# A nanobody against an archaeal dihydroneopterin aldolase

The surface this nanobody covers is a glutamate-rich helix and the neighboring strands, where acidic and basic side chains lie close together. It belongs to an archaeal dihydroneopterin aldolase. Nothing here is measured: the structures are computed, and each change in binding reflects a model's assessment of the variant's interface.

Target sequence: MPTEREAAAFEAGIKLGALYHQFVGSPVSAETAESLEVAMEESISLQPFVRSVSVEIDRQMLGRNVFGYGELAGKMLRAEVEIDRHGARVRARLEYDPQADYPLMSLLD

Starting nanobody: QVQLQESGGGLVQPGGSLRLSCAASGSLDSSIYVGWYRQPPGKQREWVATINPRGLTNYADSVKGRFAISRDNAKNTVYLQMNDLKPEDTAVYYCNAPDEDDESWGQGTQVTVSS

Backbone model:
């Protein structure tokens, strides 16, 4: 049987994965990025065991097509979640790793 | 290191209100989550409320609608407004800023709700 801490870590992974896969690909511009950050924070915060979530889109990575917008990519995202499941607290982070060229998801101490 | 100081606790009758303060001695930046927790007599510490750097709030079901967390970044202070207090809210209340360390707990402030 998993420990409460193992279960909380699993929930943290689910929430970061949901944040990534539900929002990556969304149209975004410099003008709408803040609204999208708020929407992501509020959406993930509704879910079970979430105590806190913070999302930042790197405006310097935003592209712009001929219509003035780009698509949200995982490398643009920095996010942190705090999970509390039955007293077990876990923090996790999504952050782009330029060396690996990869949006890494990791547990924090 | 960030030092946290809780204040504002006291003795209050059921239905009363209190406002708790959590003052940070170090600088809080926009990346710091701040949470309130409480430890009722003879029980484990439990989560009460959290506020993120943007000001997004979240609450335990037992306090939702009665408690309000807020922050004043200019004063490096987080508040917990507690309304419609009930005897089960009796506890030592702690604030915590987990982004600094899990060990950054304040000293706590006693809230006692009794008739």
């Amino acid at each position: 049987m998993p420990t409460e801490r193992e279960a909380a870590a699993f929930e943290a992974g689910i929430k970061l994965g949901a944040l990534y896969h539900q929002f990556v690909g969304s149209p975004v511009s410099a003008e709408t990025a803040e609204s999208l950050e708020v929407a992501m924070e509020e959406s993930i915060s509704l879910q079970p065991f979430v105590r806190s979530v913070s999302v930042e889109i790197d405006r310097q990575m935003l592209g712009r097509n001929v219509f003035g917008y780009g698509e949200l990519a995982g490398k643009m995202l920095r996010a942190e979640v705090e999970i509390d499941r039955h007293g077990a607290r876990v923090r996790a982070r999504l952050e782009y790793d330029p060396q690996a060229d990869y949006p890494l998801m990791s547990l924090l101490d | 290191q960030v030092q946290l100081q809780e204040s504002g606790g006291g003795l209050v009758q059921p239905g009363g209100s209190l406002r708790l303060s959590c003052a940070a001695s170090g600088s809080l930046d926009s990346s710091i989550y701040v949470g309130w927790y409480r430890q009722p007599p003879g029980k484990q510490r439990e989560w009460v409320a959290t506020i993120n750097p943007r000001g997004l709030t979240n609450y335990a079901d037992s306090v939702k609608g009665r408690f309000a967390i807020s922050r004043d970044n200019a004063k490096n202070t987080v508040y917990l407004q507690m309304n419609d207090l009930k005897p089960e809210d009796t506890a030592v209340y702690y604030c915590n800023a987990p982004d600094e360390d899990d060990e950054s707990w304040g000293q706590g402030t006693q809230v006692t709700v009794s008739s």

Residues are numbered sequentially along each chain, without an antibody numbering scheme. Replacements are always in the binder, and each trial is made on the running best, initially the starting design.

1. Is the variant with Y33R and R54L predicted to retain less affinity than the running best? Yes, it retains less. The binder's Y33, in CDR1, rests against target S52. Its R54, in CDR2, lies along target E37, V38 and E41, forms salt bridges with both glutamates and hydrogen-bonds to the V55 backbone. Leucine cannot make those polar bonds, but the variant has no reliable pose, and the two effects cannot be separated.

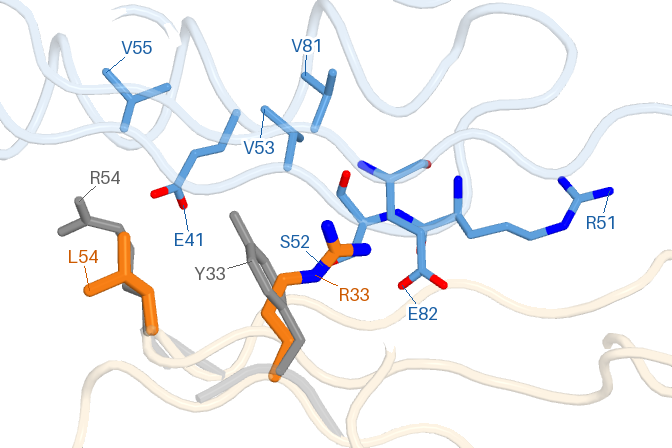
Y33R and R54L overlaid on the earlier pose near target E41, S52 and E82, with old side chains gray, new ones orange and target residues blue. Each close-up shows one of several predicted models, with close polar atoms joined by dashes; the text counts only contacts that most of the models share.

2. Good or bad for predicted binding: R54I? Bad. The model cannot place this variant with confidence. Isoleucine offers only hydrocarbon to target E37 and E41, so the likely cost is the loss of polar partners for these acids.

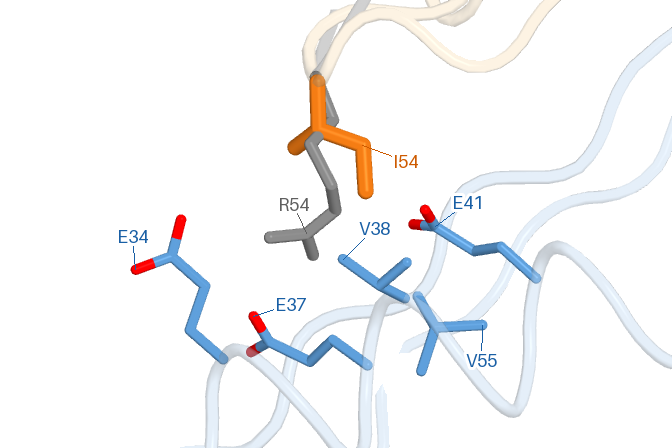
R54I beside target E37, V38 and E41.

3. For predicted binding, is P98W with D99E an upgrade or a downgrade? A downgrade. In CDR3, P98 sits against target R91, which D99 only grazes. Exchanging a compact, rigid proline for tryptophan could crowd or reshape the loop, but no dependable pose emerges to test that idea or to clear the longer glutamate.

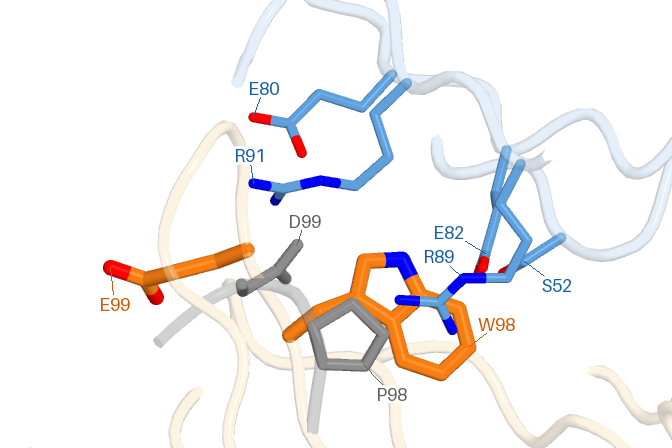
P98W and D99E overlaid on the earlier pose near target R89 and R91.

4. Consider R54Q with N96E. Does the pair raise, lower or preserve modelled binding? It lowers it. Glutamine can donate hydrogen bonds but cannot keep arginine's salt bridges. In CDR3, N96 hydrogen-bonds to target R89, and although glutamate looks a natural partner there, the pair leaves the pose uncertain.

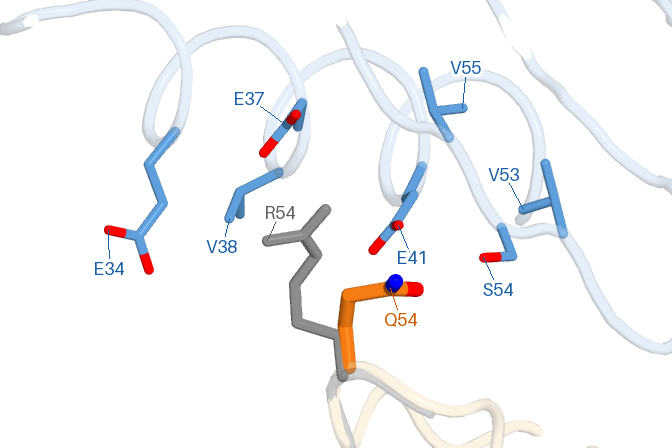
R54Q overlaid on the earlier pose near target E37, E41 and V55.

5. Are N52G and P53D expected to make the binder less effective? Yes, less effective. The binder's N52 links helix and strand through hydrogen bonds to target E41 and the V53 backbone, while P53 just brushes target S54. Glycine removes the linking amide, and aspartate brings negative charge toward an acidic region. Either could explain why no convincing pose is found.

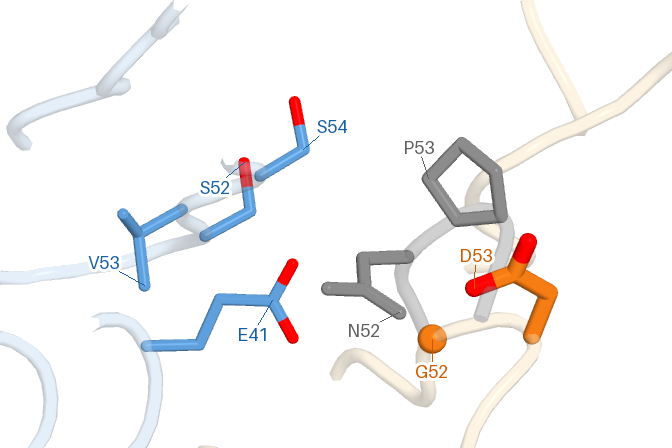
N52G and P53D near target E41, V53 and S54.

6. How does D99N fare against the running best in the prediction? About equally. The aspartate hardly meets target R91, and the asparagine hydrogen-bonds to it through a backbone contact. The charge at position 99 therefore seems dispensable. The starting design remains the running best.

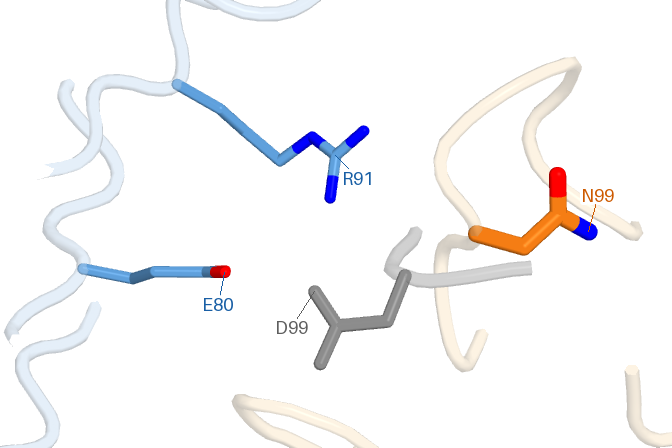
D99N near target E80 and R91.

7. Does the variant with Y33L and R54K retain less predicted affinity? Yes, it retains less. Lysine keeps the positive charge facing target E37 and E41, though it has fewer hydrogen-bond donors than arginine. Leucine removes the ring beside target S52. With two changes and no trustworthy pose, we learn only that keeping the charge does not guarantee the interface.

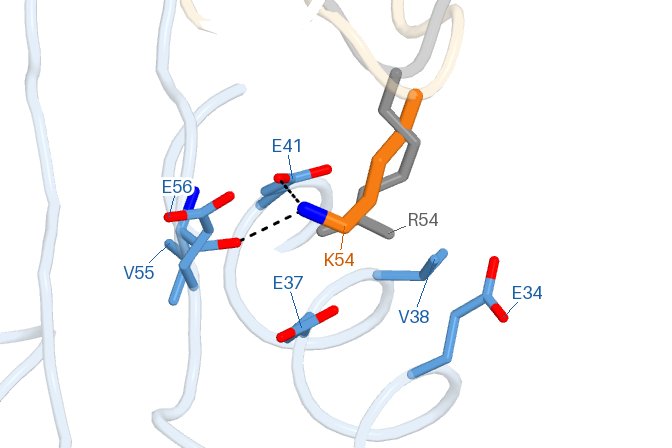
R54K near target E34, E37 and E41.

8. Good or bad for computed binding: T50H with N58G? Bad. These CDR2 residues hold the start of a target strand, T50 against R51 and N58 hydrogen-bonded to the backbone of target V50. Histidine may be too bulky, and glycine has no side chain to offer a bond. The pose is too uncertain to say which matters.

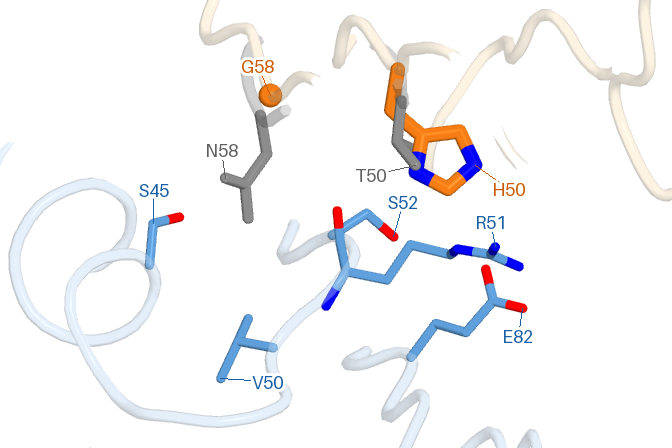
T50H and N58G near target V50, R51 and S52.

9. Is R54Y with N96F a predicted upgrade or downgrade? A downgrade. Large rings replace the residues that bond to the helix glutamates and to target R89. Phenylalanine has no hydrogen-bonding group and tyrosine cannot form the salt bridges, which may be why the model settles on no clear pose.

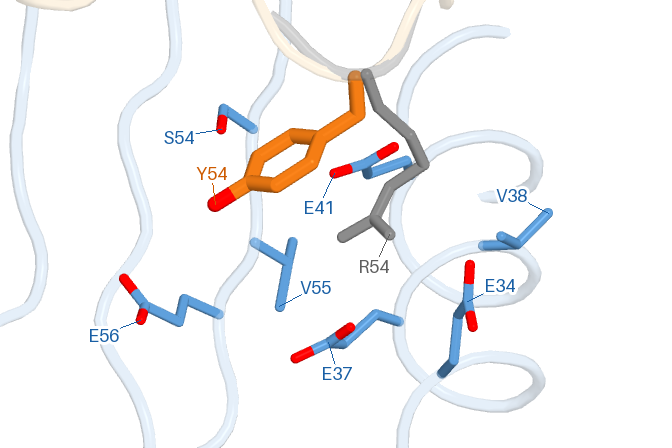
R54Y overlaid on the earlier pose near target E37, V38 and E41.

10. Take L56F. Does it raise, lower or preserve predicted binding? It lowers it. In CDR2, L56 nestles against target E41 and E42. Phenylalanine is also hydrophobic, yet this single change leaves no credible pose, suggesting that a broad, rigid ring fits the spot poorly.

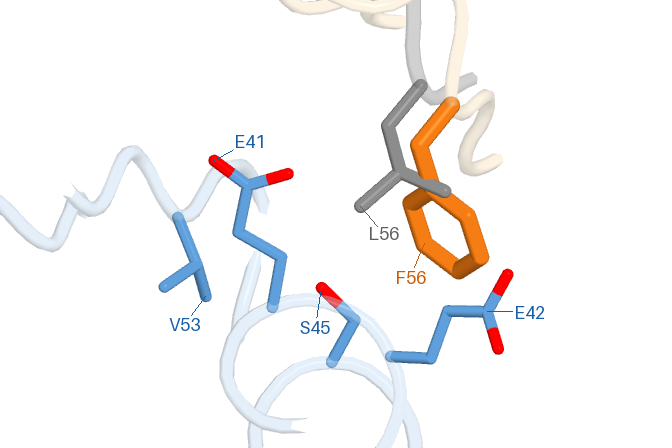
L56F beside target E41, E42 and S45.

11. Do P53T and R54Y render the binder less effective in the model? Yes, less effective. Proline's contact with target S54 is faint, whereas arginine's bonds to the helix are extensive. Tyrosine at 54 has now appeared in two variants without a secure pose, which casts suspicion on it, although it is never tried alone.

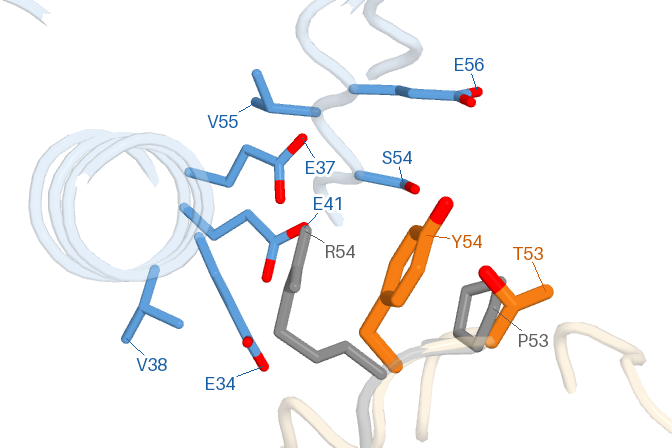
P53T and R54Y overlaid on the earlier pose near target E37, E41 and S54.

12. How is the variant with Y33S and P53K predicted to fare? It fares better. Serine trades tyrosine's contact with target S52 for a hydrogen bond to E82, and lysine reaches target E56 to form a salt bridge. CDR3 also gains salt bridges, from binder E100 to target R78 and from binder E103 to target R89. Better charge pairing plausibly helps, though neither replacement can claim the credit alone. Both pass into the new running best.

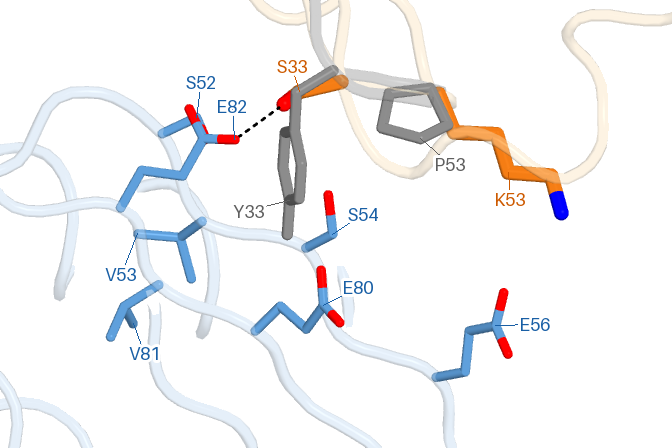
Y33S and P53K near target S52, E56 and E82.

13. Is the variant with L56Q and D99F expected to retain less affinity? No, about the same. Glutamine only skims the helix where leucine sat snugly, and phenylalanine loses the backbone hydrogen bond that D99 makes with target R91 in the running best. The binder's N52 also lets go of target E41, while its W105 gains contact with target R89. Gains and losses may offset each other, and neither replacement is kept.

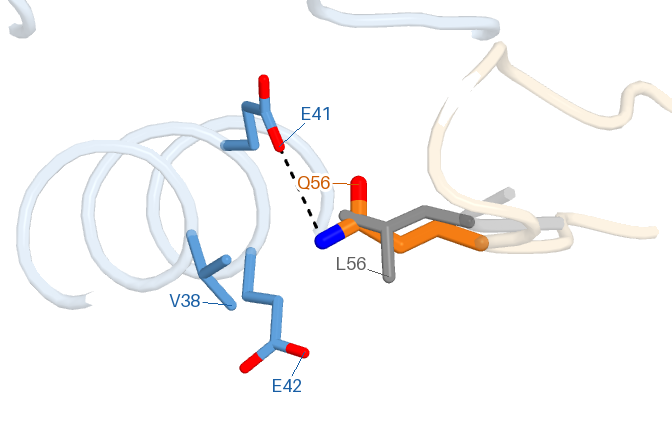
L56Q near target V38, E41 and E42.

14. Good or bad for predicted binding: R54H with E100G? Good. Arginine's salt bridges to target E34, E37 and E41 give way to a histidine that lies against all three and V38, hydrogen-bonding to E37 and E41. Glycine gives up E100's salt bridges to target R78 and R93 and its backbone bonds to R91 and R93, and binder P98 and D99 lose their hold on R91. With so much lost, the contacts do not readily explain the gain, though a compact polar ring appears able to serve at 54. Both replacements are carried forward.

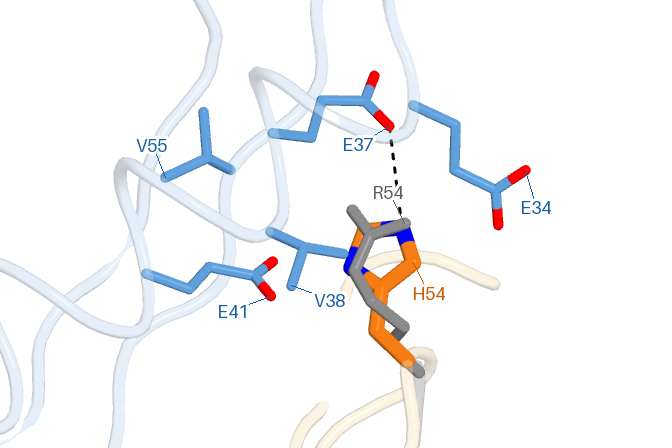
R54H beside target E34, E37, V38 and E41.

15. For modelled binding, is S33W an upgrade or a downgrade? A large upgrade. In the running best, serine hydrogen-bonds to target S54. Tryptophan instead spreads across the strands, touching target S52, V53, S54, E80, V81, E82 and R91. Binder T50 gains a hydrogen bond to target S52, and G100 a backbone bond to R91, although binder E103 now sits near the like-charged E82. This replacement stands alone, so it earns the credit, probably by covering a patch that serine leaves bare. W33 joins the running best.

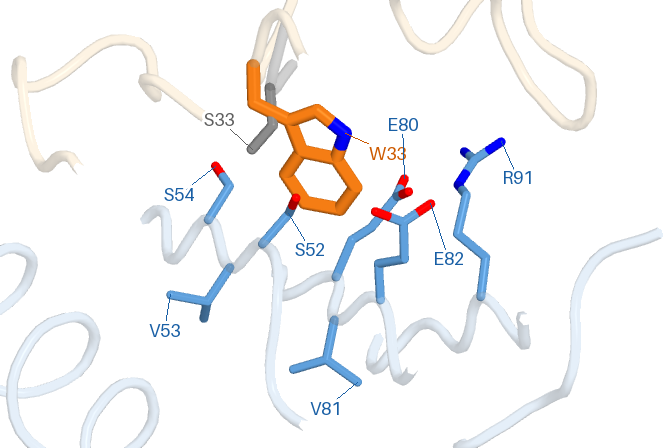
S33W against target S52, S54, E80, E82 and R91.

16. Consider N52D with L56H. Does the pair raise, lower or preserve predicted binding? It lowers it sharply. Aspartate loses asparagine's hydrogen bonds to target E41 and the V53 backbone, and sets a negative charge beside E41. Histidine at 56 touches only E42, and binder H54 also loses its packing against E41. Repulsion is a likely cause, though the two replacements are not tested separately.

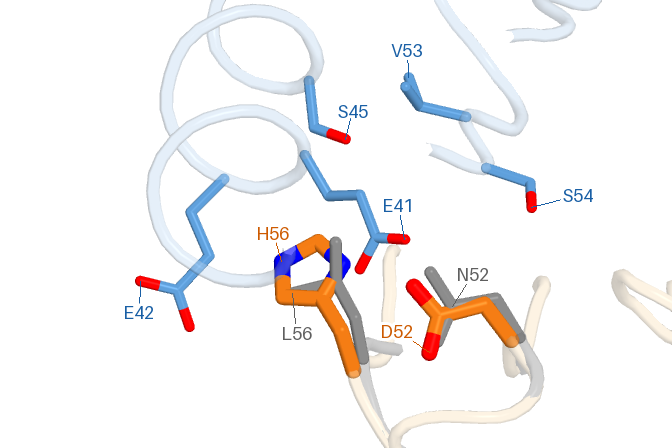
N52D and L56H near target E41, E42 and V53.

17. Does D101Y make the binder less effective, as modelled? Yes, less effective. In CDR3, D101 forms a salt bridge with target R93. Tyrosine abandons it to lean on target L108, and binder W33 loses contact with R91. The new hydrophobic contact apparently does not repay these losses.

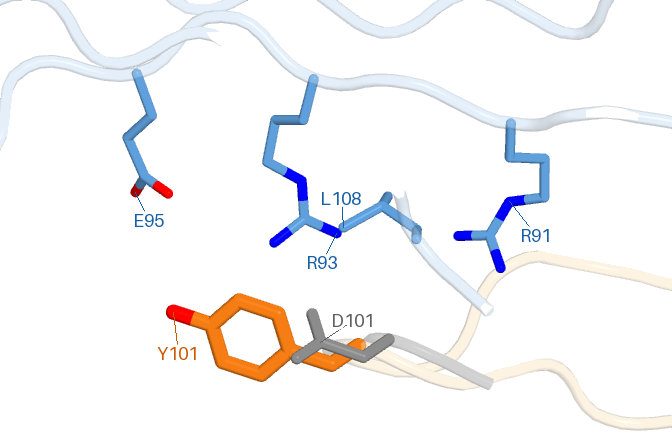
D101Y near target R91, R93 and L108.

The best design overall is the one from trial 15, carrying Y33W, P53K, R54H and E100G. Its interface is modelled with confidence, and it is predicted to bind far better than the start.

Final nanobody: QVQLQESGGGLVQPGGSLRLSCAASGSLDSSIWVGWYRQPPGKQREWVATINKHGLTNYADSVKGRFAISRDNAKNTVYLQMNDLKPEDTAVYYCNAPDGDDESWGQGTQVTVSS

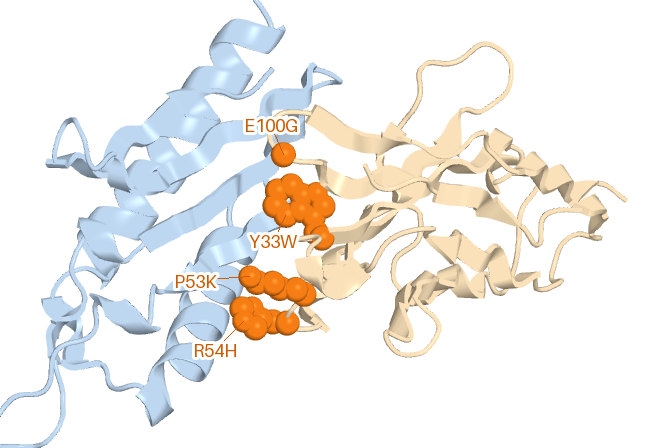
The final complex, with the target pale blue, the binder pale orange and side chains that differ from the start as orange spheres.

So what does this target want from a binder? Above all, the predictions favor tryptophan at binder position 33, covering the strands around target S52, E80 and E82. Facing the acidic helix, they favor a neutral amide at 52 and a polar residue at 54, arginine or histidine, that bonds to both target E37 and E41. Leucine at 56 rests on the same helix, while binder T50 and N58 hold the adjoining strand. K53 arrives with an improvement, but its salt bridge is absent from the final contacts.

Facing the target's arginines, the predictions favor acids in CDR3, with D101 paired to R93 and E103 to R89, supported by backbone bonds from G100 and D102. Position 99 appears tolerant. They disfavor a purely hydrophobic side chain at 54, phenylalanine at 56, trading the acid at 101 for a ring and, with less certainty, a negative charge at 52.